Q: The target is 2-oxo-4-hydroxy-4-carboxy-5-ureidoimidazoline decarboxylase from Pseudomonadota, an enzyme of urate breakdown; the chain shown may be one domain of it. The binder is an 81-residue minibinder. Where do they meet?
Target sequence: MTYFRTLPSKMNSVQFLDQYADVYEHSPWVAERAWAAGISEKHNEIEVLAGLMARIVLEADETEQRKLIEAHPDLAGKAAIEGGLTAASTSEQEGAGLDNCTAEEYAAFQAYNDAYKKKFGFPFIKAVKNSNRFEILADFKVRLENEIQEELKTAIAEINKIARFRLADL
Starting binder: QSLREEKEELERMLSRLFRELIRLLDELERAMRSGSEDSARRARELLREISRVLDEIDDVQKAIEAVEEEMEAEERRRHHQ

Computed backbone of the complex, before any changes:
Amino acid sequence: MTYFRTLPSKMNSVQFLDQYADVYEHSPWVAERAWAAGISEKHNEIEVLAGLMARIVLEADETEQRKLIEAHPDLAGKAAIEGGLTAASTSEQEGAGLDNCTAEEYAAFQAYNDAYKKKFGFPFIKAVKNSNRFEILADFKVRLENEIQEELKTAIAEINKIARFRLADL
Amino acid sequence: QSLREEKEELERMLSRLFRELIRLLDELERAMRSGSEDSARRARELLREISRVLDEIDDVQKAIEAVEEEMEAEERRRHHQ
């Protein structure tokens, strides 16, 4: 088990929110609810705090879950090309090689993103740490065939994976 | 033909279009993996075809929305009479 360098159990609410509110993309309510649920010494383990935050997201109503999903940028999207991503999102996409797409690869990602949004009404979300653009495209194909309620659950699961990776980097 | 039947026809058409789209995306991925100039030319052709299918999907989705709006309007009229 890996512990945070700066211990959540030693923080006040301002320090906690300053550190953790951005872990979920544009969704500070996750960290706010984690704080309200009570932070203790057990949350000094990364997986324990990640588990609390994941549970908050899983138990949120569908409206809140959809807003959380819709806050995420497209993989290899227009914002990524134009420099409109957060630092965390930029680092994650660069780690998967999405900043080095050929023109055809970029166009393919645009087509996949468009197809996914047309089918499901929300962006494609995948935790891309330790991945590459071919693995991402293959997963797009599999997920395009899913039913919408299955994809909502999958998107939330991927968001929770992203959050876990971000927490591990703090 | 009822609004419900019209919607079901459009939904079947949408399902067929998504199947065709997925087939085209699979071909595109294979072309991009090859990396040859012939494969790059094929990829550009596939992207144009994919764009046309995406436009058809958009048209069918708008048609479904229009039918849904009319079905909803009919239901409101029945409840307010």
């Amino acid at each position: 088990m890996t512990y945070f360098r700066t211990l959540p159990s030693k923080m006040n609410s301002v320090q906690f929110l300053d550190q953790y509110a951005d872990v979920y993309e544009h969704s500070p309510w996750v960290a706010e609810r984690a704080w309200a649920a009570g932070i203790s010494e057990k949350h000094n383990e990364i997986e324990v705090l990640a588990g609390l935050m994941a549970r908050i997201v899983l138990e949120a109503d569908e409206t809140e879950q959809r807003k959380l999903i819709e806050a995420h940028p497209d993989l290899a999207g227009k914002a990524a090309i134009e420099g409109g991503l957060t630092a965390a999102s930029t680092s994650e996409q660069e780690g998967a090689g999405l900043d080095n797409c050929t023109a055809e690869e970029y166009a393919a990602f645009q087509a996949y993103n468009d197809a996914y949004k047309k089918k499901f009404g929300f962006p494609f979300i995948k935790a891309v740490k330790n991945s590459n653009r071919f693995e991402i495209l293959a997963d797009f194909k599999v997920r395009l065939e899913n039913e919408i309620q299955e994809e909502l659950k999958t998107a939330i699961a991927e968001i929770n994976k992203i959050a876990r990776f971000r927490l591990a980097d703090l | 033909q009822s609004l419900r039947e019209e919607k079901e026809e459009l939904e079947r058409m949408l399902s067929r279009l998504f199947r065709e789209l997925i087939r085209l995306l699979d071909e595109l991925e294979r072309a991009m993996r090859s990396g040859s100039e012939d494969s790059a030319r094929r990829a550009r052709e596939l992207l144009r075809e994919i764009s046309r299918v995406l436009d058809e999907i958009d048209d069918v989705q708008k048609a479904i929305e229009a039918v849904e709006e009319e079905m909803e309007a009919e239901e409101r009229r029945r409840h307010h009479q």

A: On a helical face of the target. It offers small alanines (A107, A108, A111, A115), greasy F134, L137 and L144, the aromatic Y112, acidic E104 and E105, and basic K118, K119 and K141. The binder covers it with helix 1, roughly F18 to R33, and helix 2, roughly A40 to Q61. All of this is computed, not measured: the complexes are predicted structures, and each mutant is judged by how its modelled interface scores. Whether any of them really binds is unknown.

Q: Start with helix 2. True or false: relative to the current lead, the starting design, L47→M would favor binding to the target.

A: False; it is predicted to disfavor binding, by a large margin. The binder's L47 packs against the target's A107. With M47 the model no longer settles on a reliable arrangement, so there are no new contacts to read. Methionine is also hydrophobic, and the contacts don't explain so large a loss. The starting design stays the lead.

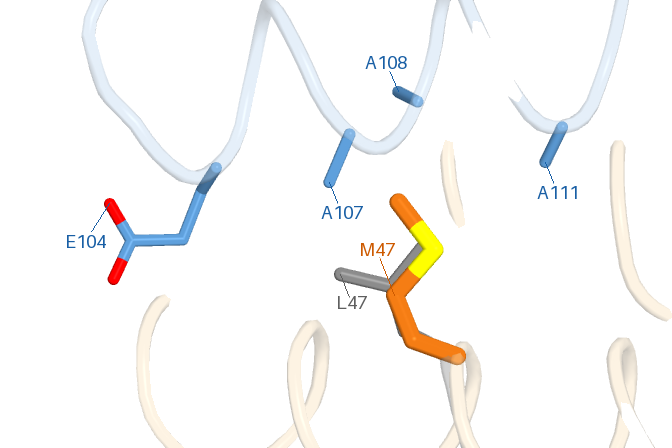
Close-up of L47→M, with the old side chain gray, the new one orange, and the target's E104, A107, A108 and A111 blue. Dashes in these pictures mark polar contacts in a single prediction; only those that persist from model to model count as bonds in the text.

Q: Does L21→P + Q61→R gain or lose affinity for the target?

A: It loses affinity, by a large predicted margin. In the lead, L21 on helix 1 packs on the target's A115, and the side chain of Q61 on helix 2 hydrogen-bonds to the backbone of K118. Neither contact can be placed with confidence in the mutant. Proline fits poorly inside a helix, which may be part of the trouble, but the pair can't be separated. The lead is unchanged.

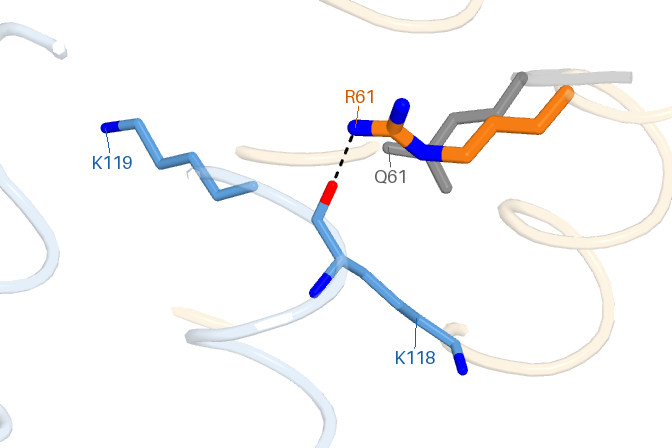
Close-up of Q61→R beside the target's K118 and K119.

Q: Does F18→Y + E29→W + A40→N + L54→Y make this a better binder?

A: No, a much worse one, by prediction. Before the edits, F18 packs on the target's K118 and K119, E29 forms a salt bridge with K141, A40 only grazes E104, and L54 packs on D114, A115 and K118. Afterwards the modelled complex is too uncertain to show what replaces them. The bulkier tyrosine at 54 may crowd its site, though any of the four could be at fault. The lead stands.

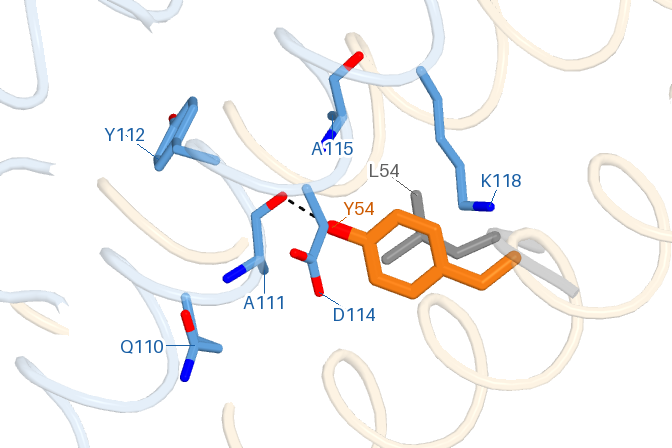
Close-up of L54→Y with the target's Q110, A111, Y112, D114, A115 and K118.

Q: True or false: E29→S + A40→M + L47→R + L54→F would favor binding over the current lead.

A: False; the prediction is strongly disfavored binding. The lead has E29 paired with the target's K141, L47 against A107, and L54 against D114, A115 and K118, while A40 makes only slight contact with E104. None of the replacements gets a trustworthy placement. One plausible cause is L47→R, which puts a charge where a greasy side chain met an alanine, but nothing here isolates it. No edit is kept.

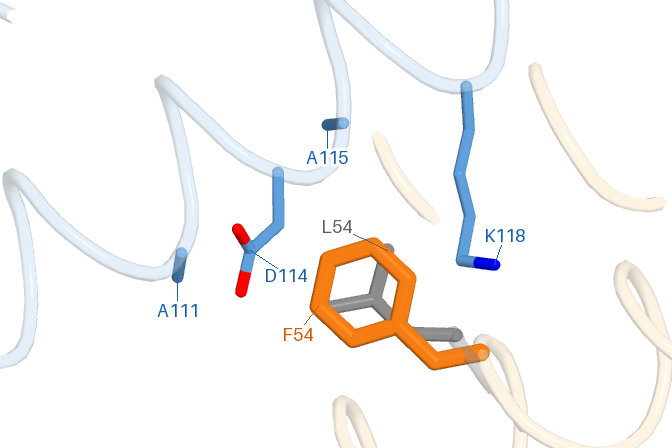
Close-up of L54→F with the target's A111, D114, A115 and K118.

Q: What about D26→T + I57→V: does the mutant gain or lose affinity?

A: It gains affinity, according to the prediction. D26 on helix 1 starts in a salt bridge with the target's K141; T26 only lightly touches K141 and Y112. On helix 2, V57 keeps the packing that I57 had on K118. A lost salt bridge would not suggest a gain, so the contacts leave this one unexplained, and the edits can't be credited separately. Both carry forward into a new lead.

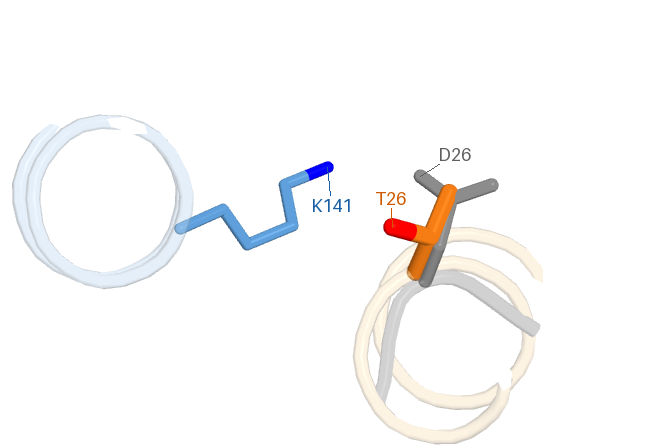
Close-up of D26→T beside the target's K141.

Q: Does F18→H + L25→I + L28→F + D58→A, made on that lead, give a better binder?

A: No, a far worse one is predicted. In the lead, F18 packs on the target's K118 and K119, L25 packs on Y112 and hydrogen-bonds to it through its own backbone, L28 packs on A108, and D58 forms a salt bridge with K118. The mutant's binding arrangement is unreliable, so all four contacts go unconfirmed. Phenylalanine at 28 may be too bulky there, but the edits came together. The lead holds.

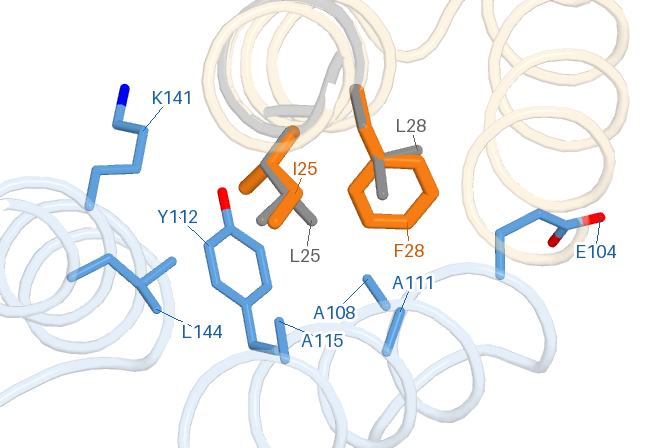
L25→I and L28→F laid onto the earlier design's pose, near the target's E104, A108, A111, Y112, A115, K141 and L144.

Q: Now one edit alone. True or false: L25→F would favor binding to the target.

A: True, as modelled, and the edit earns the credit by itself. L25 packs only on the target's Y112, with a backbone hydrogen bond to it. F25 packs on A111, Y112, A115 and L144, though that hydrogen bond is no longer seen. Nearby, L47 gains packing on E104 and L21 loses its packing on A115. The larger aromatic ring probably helps by covering more of this greasy surface. F25 joins the lead.

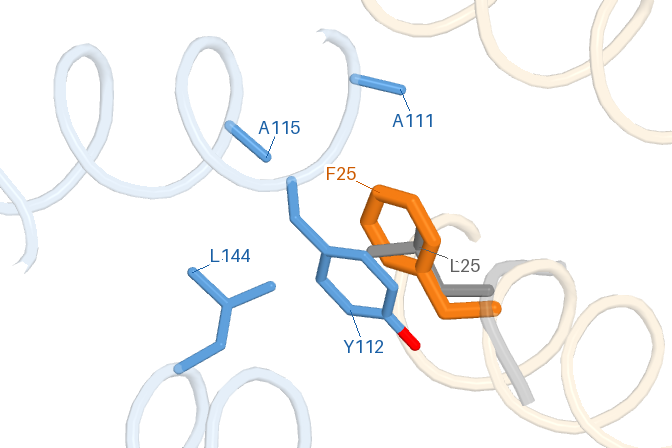
Close-up of L25→F with the target's A111, Y112, A115 and L144.

Q: Does M32→H + R44→K gain or lose affinity against this lead?

A: It loses affinity, and the predicted drop is large. M32 on helix 1 packs on the target's E105 and A108; R44 on helix 2 packs on E104 and forms a salt bridge with it. Neither new side chain can be positioned confidently. Lysine keeps the positive charge at 44, whereas histidine is more polar than methionine and may pack less well at 32. That remains a guess, since the two were changed together. The lead is unchanged.

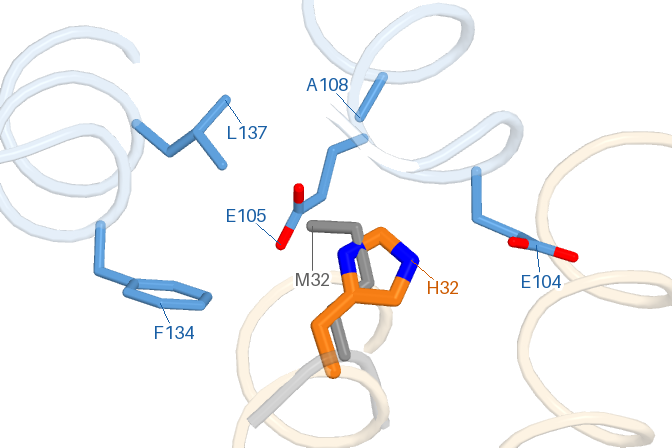
M32→H laid onto the earlier design's pose, near the target's E104, E105, A108, F134 and L137.

Q: Does E29→W + D58→P make it a better binder?

A: No, a plainly worse one, in the model's view. W29 gives up the salt bridge with the target's K141 and packs on L137 and A138 instead. P58 packs on K118, which D58 hardly touched in this lead. F25 regains its backbone hydrogen bond to Y112, while L54 loses its packing on K118. New contacts don't rescue the mutant; proline straining helix 2 is one possible reason. Neither edit is kept.

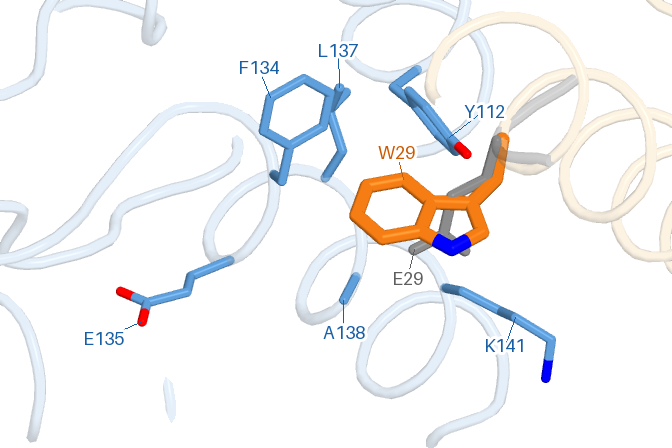
Close-up of E29→W with the target's Y112, F134, E135, L137, A138 and K141.

Q: True or false: E70→Q, further along helix 2, would favor binding.

A: False; predicted binding is essentially unaffected. Neither E70 nor Q70 makes a steady contact with the target. Removing a negative charge here probably matters little because the position lies away from the interface. The lead keeps E70.

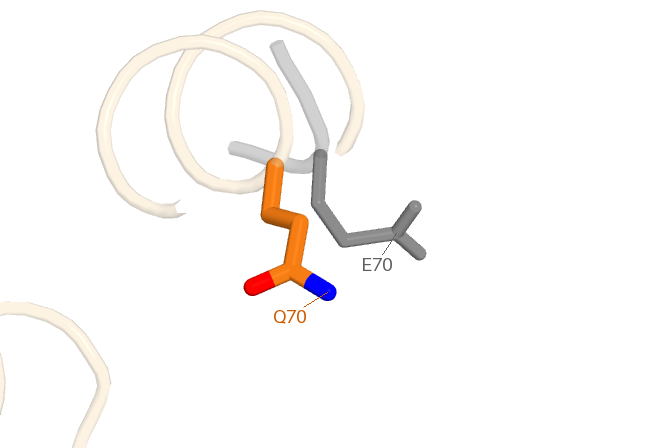
Close-up of E70→Q, with no target residue near enough to be drawn.

Q: And E29→L on its own: is affinity gained or lost?

A: Neither; predicted affinity is about the same. E29 has its salt bridge with the target's K141, and L29 swaps that for packing on L137 and A138. The likely reading is that a charge pair and a greasy contact are worth about the same here. The lead keeps E29.

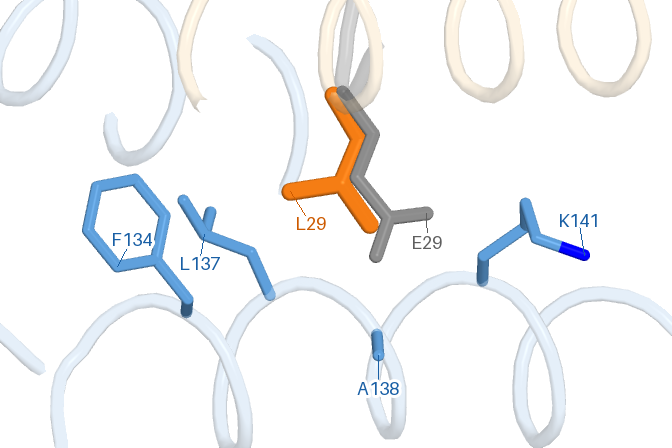
Close-up of E29→L with the target's F134, L137, A138 and K141.

Q: Does L28→K + E29→M make a better binder?

A: No, a far worse one is expected. L28 packs on the target's A108 and E29 pairs with K141; in the mutant, neither position has a dependable placement. Leucine at 29 was tolerated, so suspicion leans toward L28→K, which sets a charged chain against a small alanine. Methionine isn't leucine, though, so that stays an inference. The lead stands.

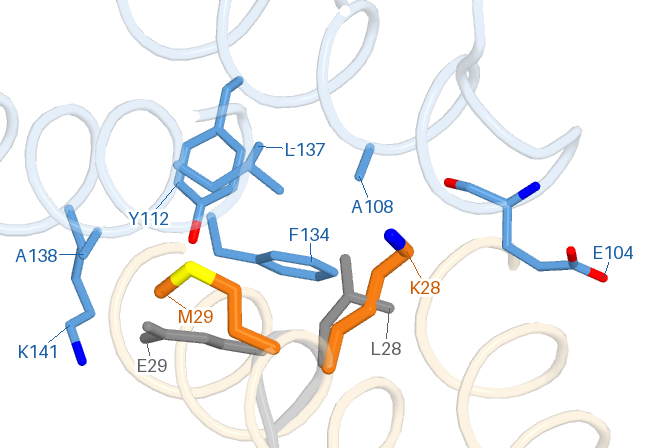
L28→K and E29→M laid onto the earlier design's pose, near the target's E104, A108, Y112, F134, L137, A138 and K141.

Q: True or false: F18→Y + L21→E would favor binding.

A: False; binding is predicted to stay about level. Y18 still packs on the target's K119 but no longer on K118. E21 grazes A115 just as L21 did, and L47 loses its packing on E104. Position 21 makes so little contact in this lead that a charge there may cost little. Neither edit is carried forward.

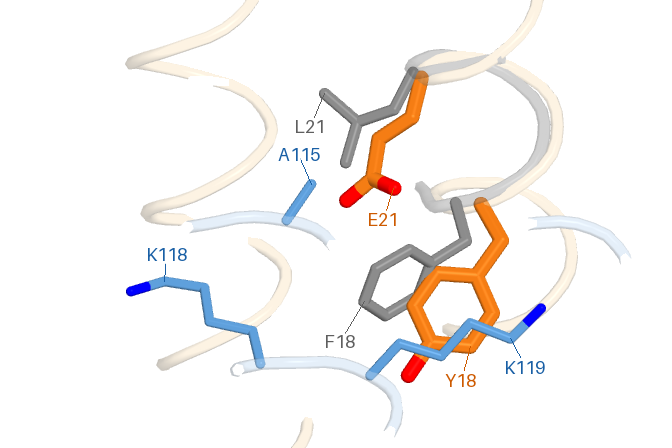
Close-up of F18→Y and L21→E with the target's A115, K118 and K119.

Q: Does F18→Y + M32→L + R33→M + D58→S gain or lose affinity?

A: It gains affinity, by prediction. Y18 packs on the target's A115 and K119, and its side chain hydrogen-bonds to the backbone of both. L32 packs on E104 and E105, where M32 had E105 and A108. M33 keeps R33's packing on F134, and S58 touches K118 as slightly as D58 did. Tyrosine's added polar group may help, but the gain belongs to the set. All four edits enter the lead.

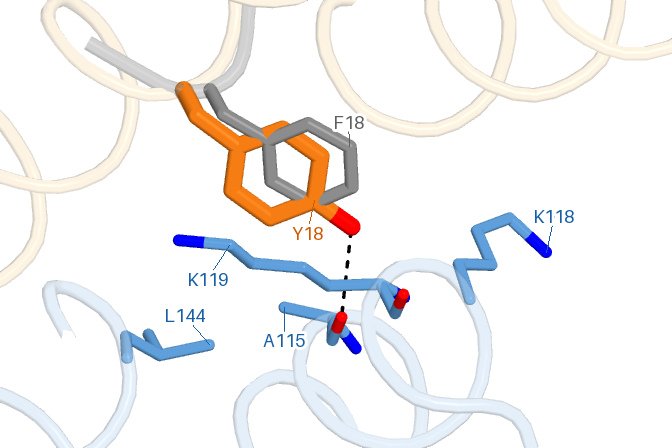
Close-up of F18→Y with the target's A115, K118, K119 and L144.

Q: Does L32→K + A43→K make that lead a better binder?

A: No, a much worse one, on the prediction. L32 packs on the target's E104 and E105, and A43 on helix 2 packs on E104. Lysines might be expected to pair with those acids, yet the mutant has no well-defined pose. Perhaps long charged chains suit these packed spots badly; the contacts can't confirm it. Both edits are dropped.

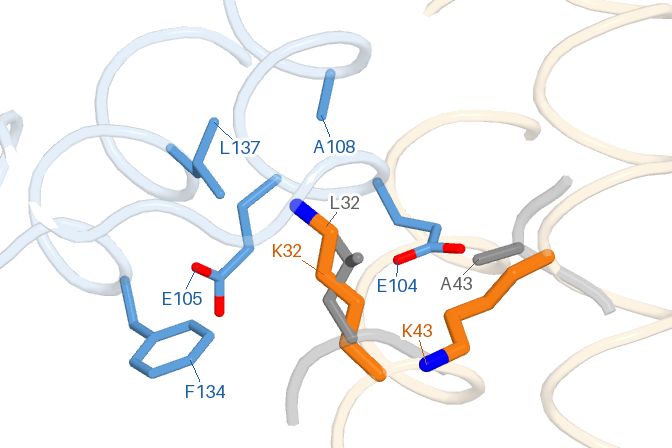
L32→K and A43→K laid onto the earlier design's pose, near the target's E104, E105, A108, F134 and L137.

Q: So which design ends up best?

A: The lead carrying F18→Y, L25→F, D26→T, M32→L, R33→M, I57→V and D58→S. It is predicted to be far better than the start, with a confident modelled interface.
Final binder: QSLREEKEELERMLSRLYRELIRLFTELERALMSGSEDSARRARELLREISRVLDEVSDVQKAIEAVEEEMEAEERRRHHQ

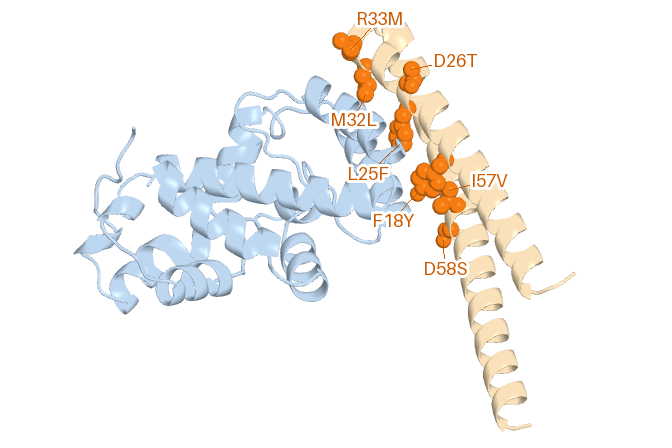
The whole final complex, target pale blue and binder pale orange, with the side chains that differ from the start as orange spheres.

Q: What does this target want from a binder?

A: The predictions favor a greasy core edged with a few polar contacts. Position 25 gives the clearest lesson: a large aromatic beats leucine against the target's A111, Y112, A115 and L144. Around it, I22, L28, L32, M33, L47, L54 and V57 supply hydrophobic packing. At the edges, R44 pairs with E104, E29 with K141, and the side chains of Y18 and Q61 reach backbone on the target's A115, K118 and K119.

What to avoid is less certain, because most failures were combinations. L47→M failed alone, so leucine is best kept there. Mutants with lysine at 28 or 32, an aromatic at 54, or proline at 21 or 58 all did worse, but always with other edits. Position 29 accepts glutamate or leucine, and 70 tolerates the one change tried.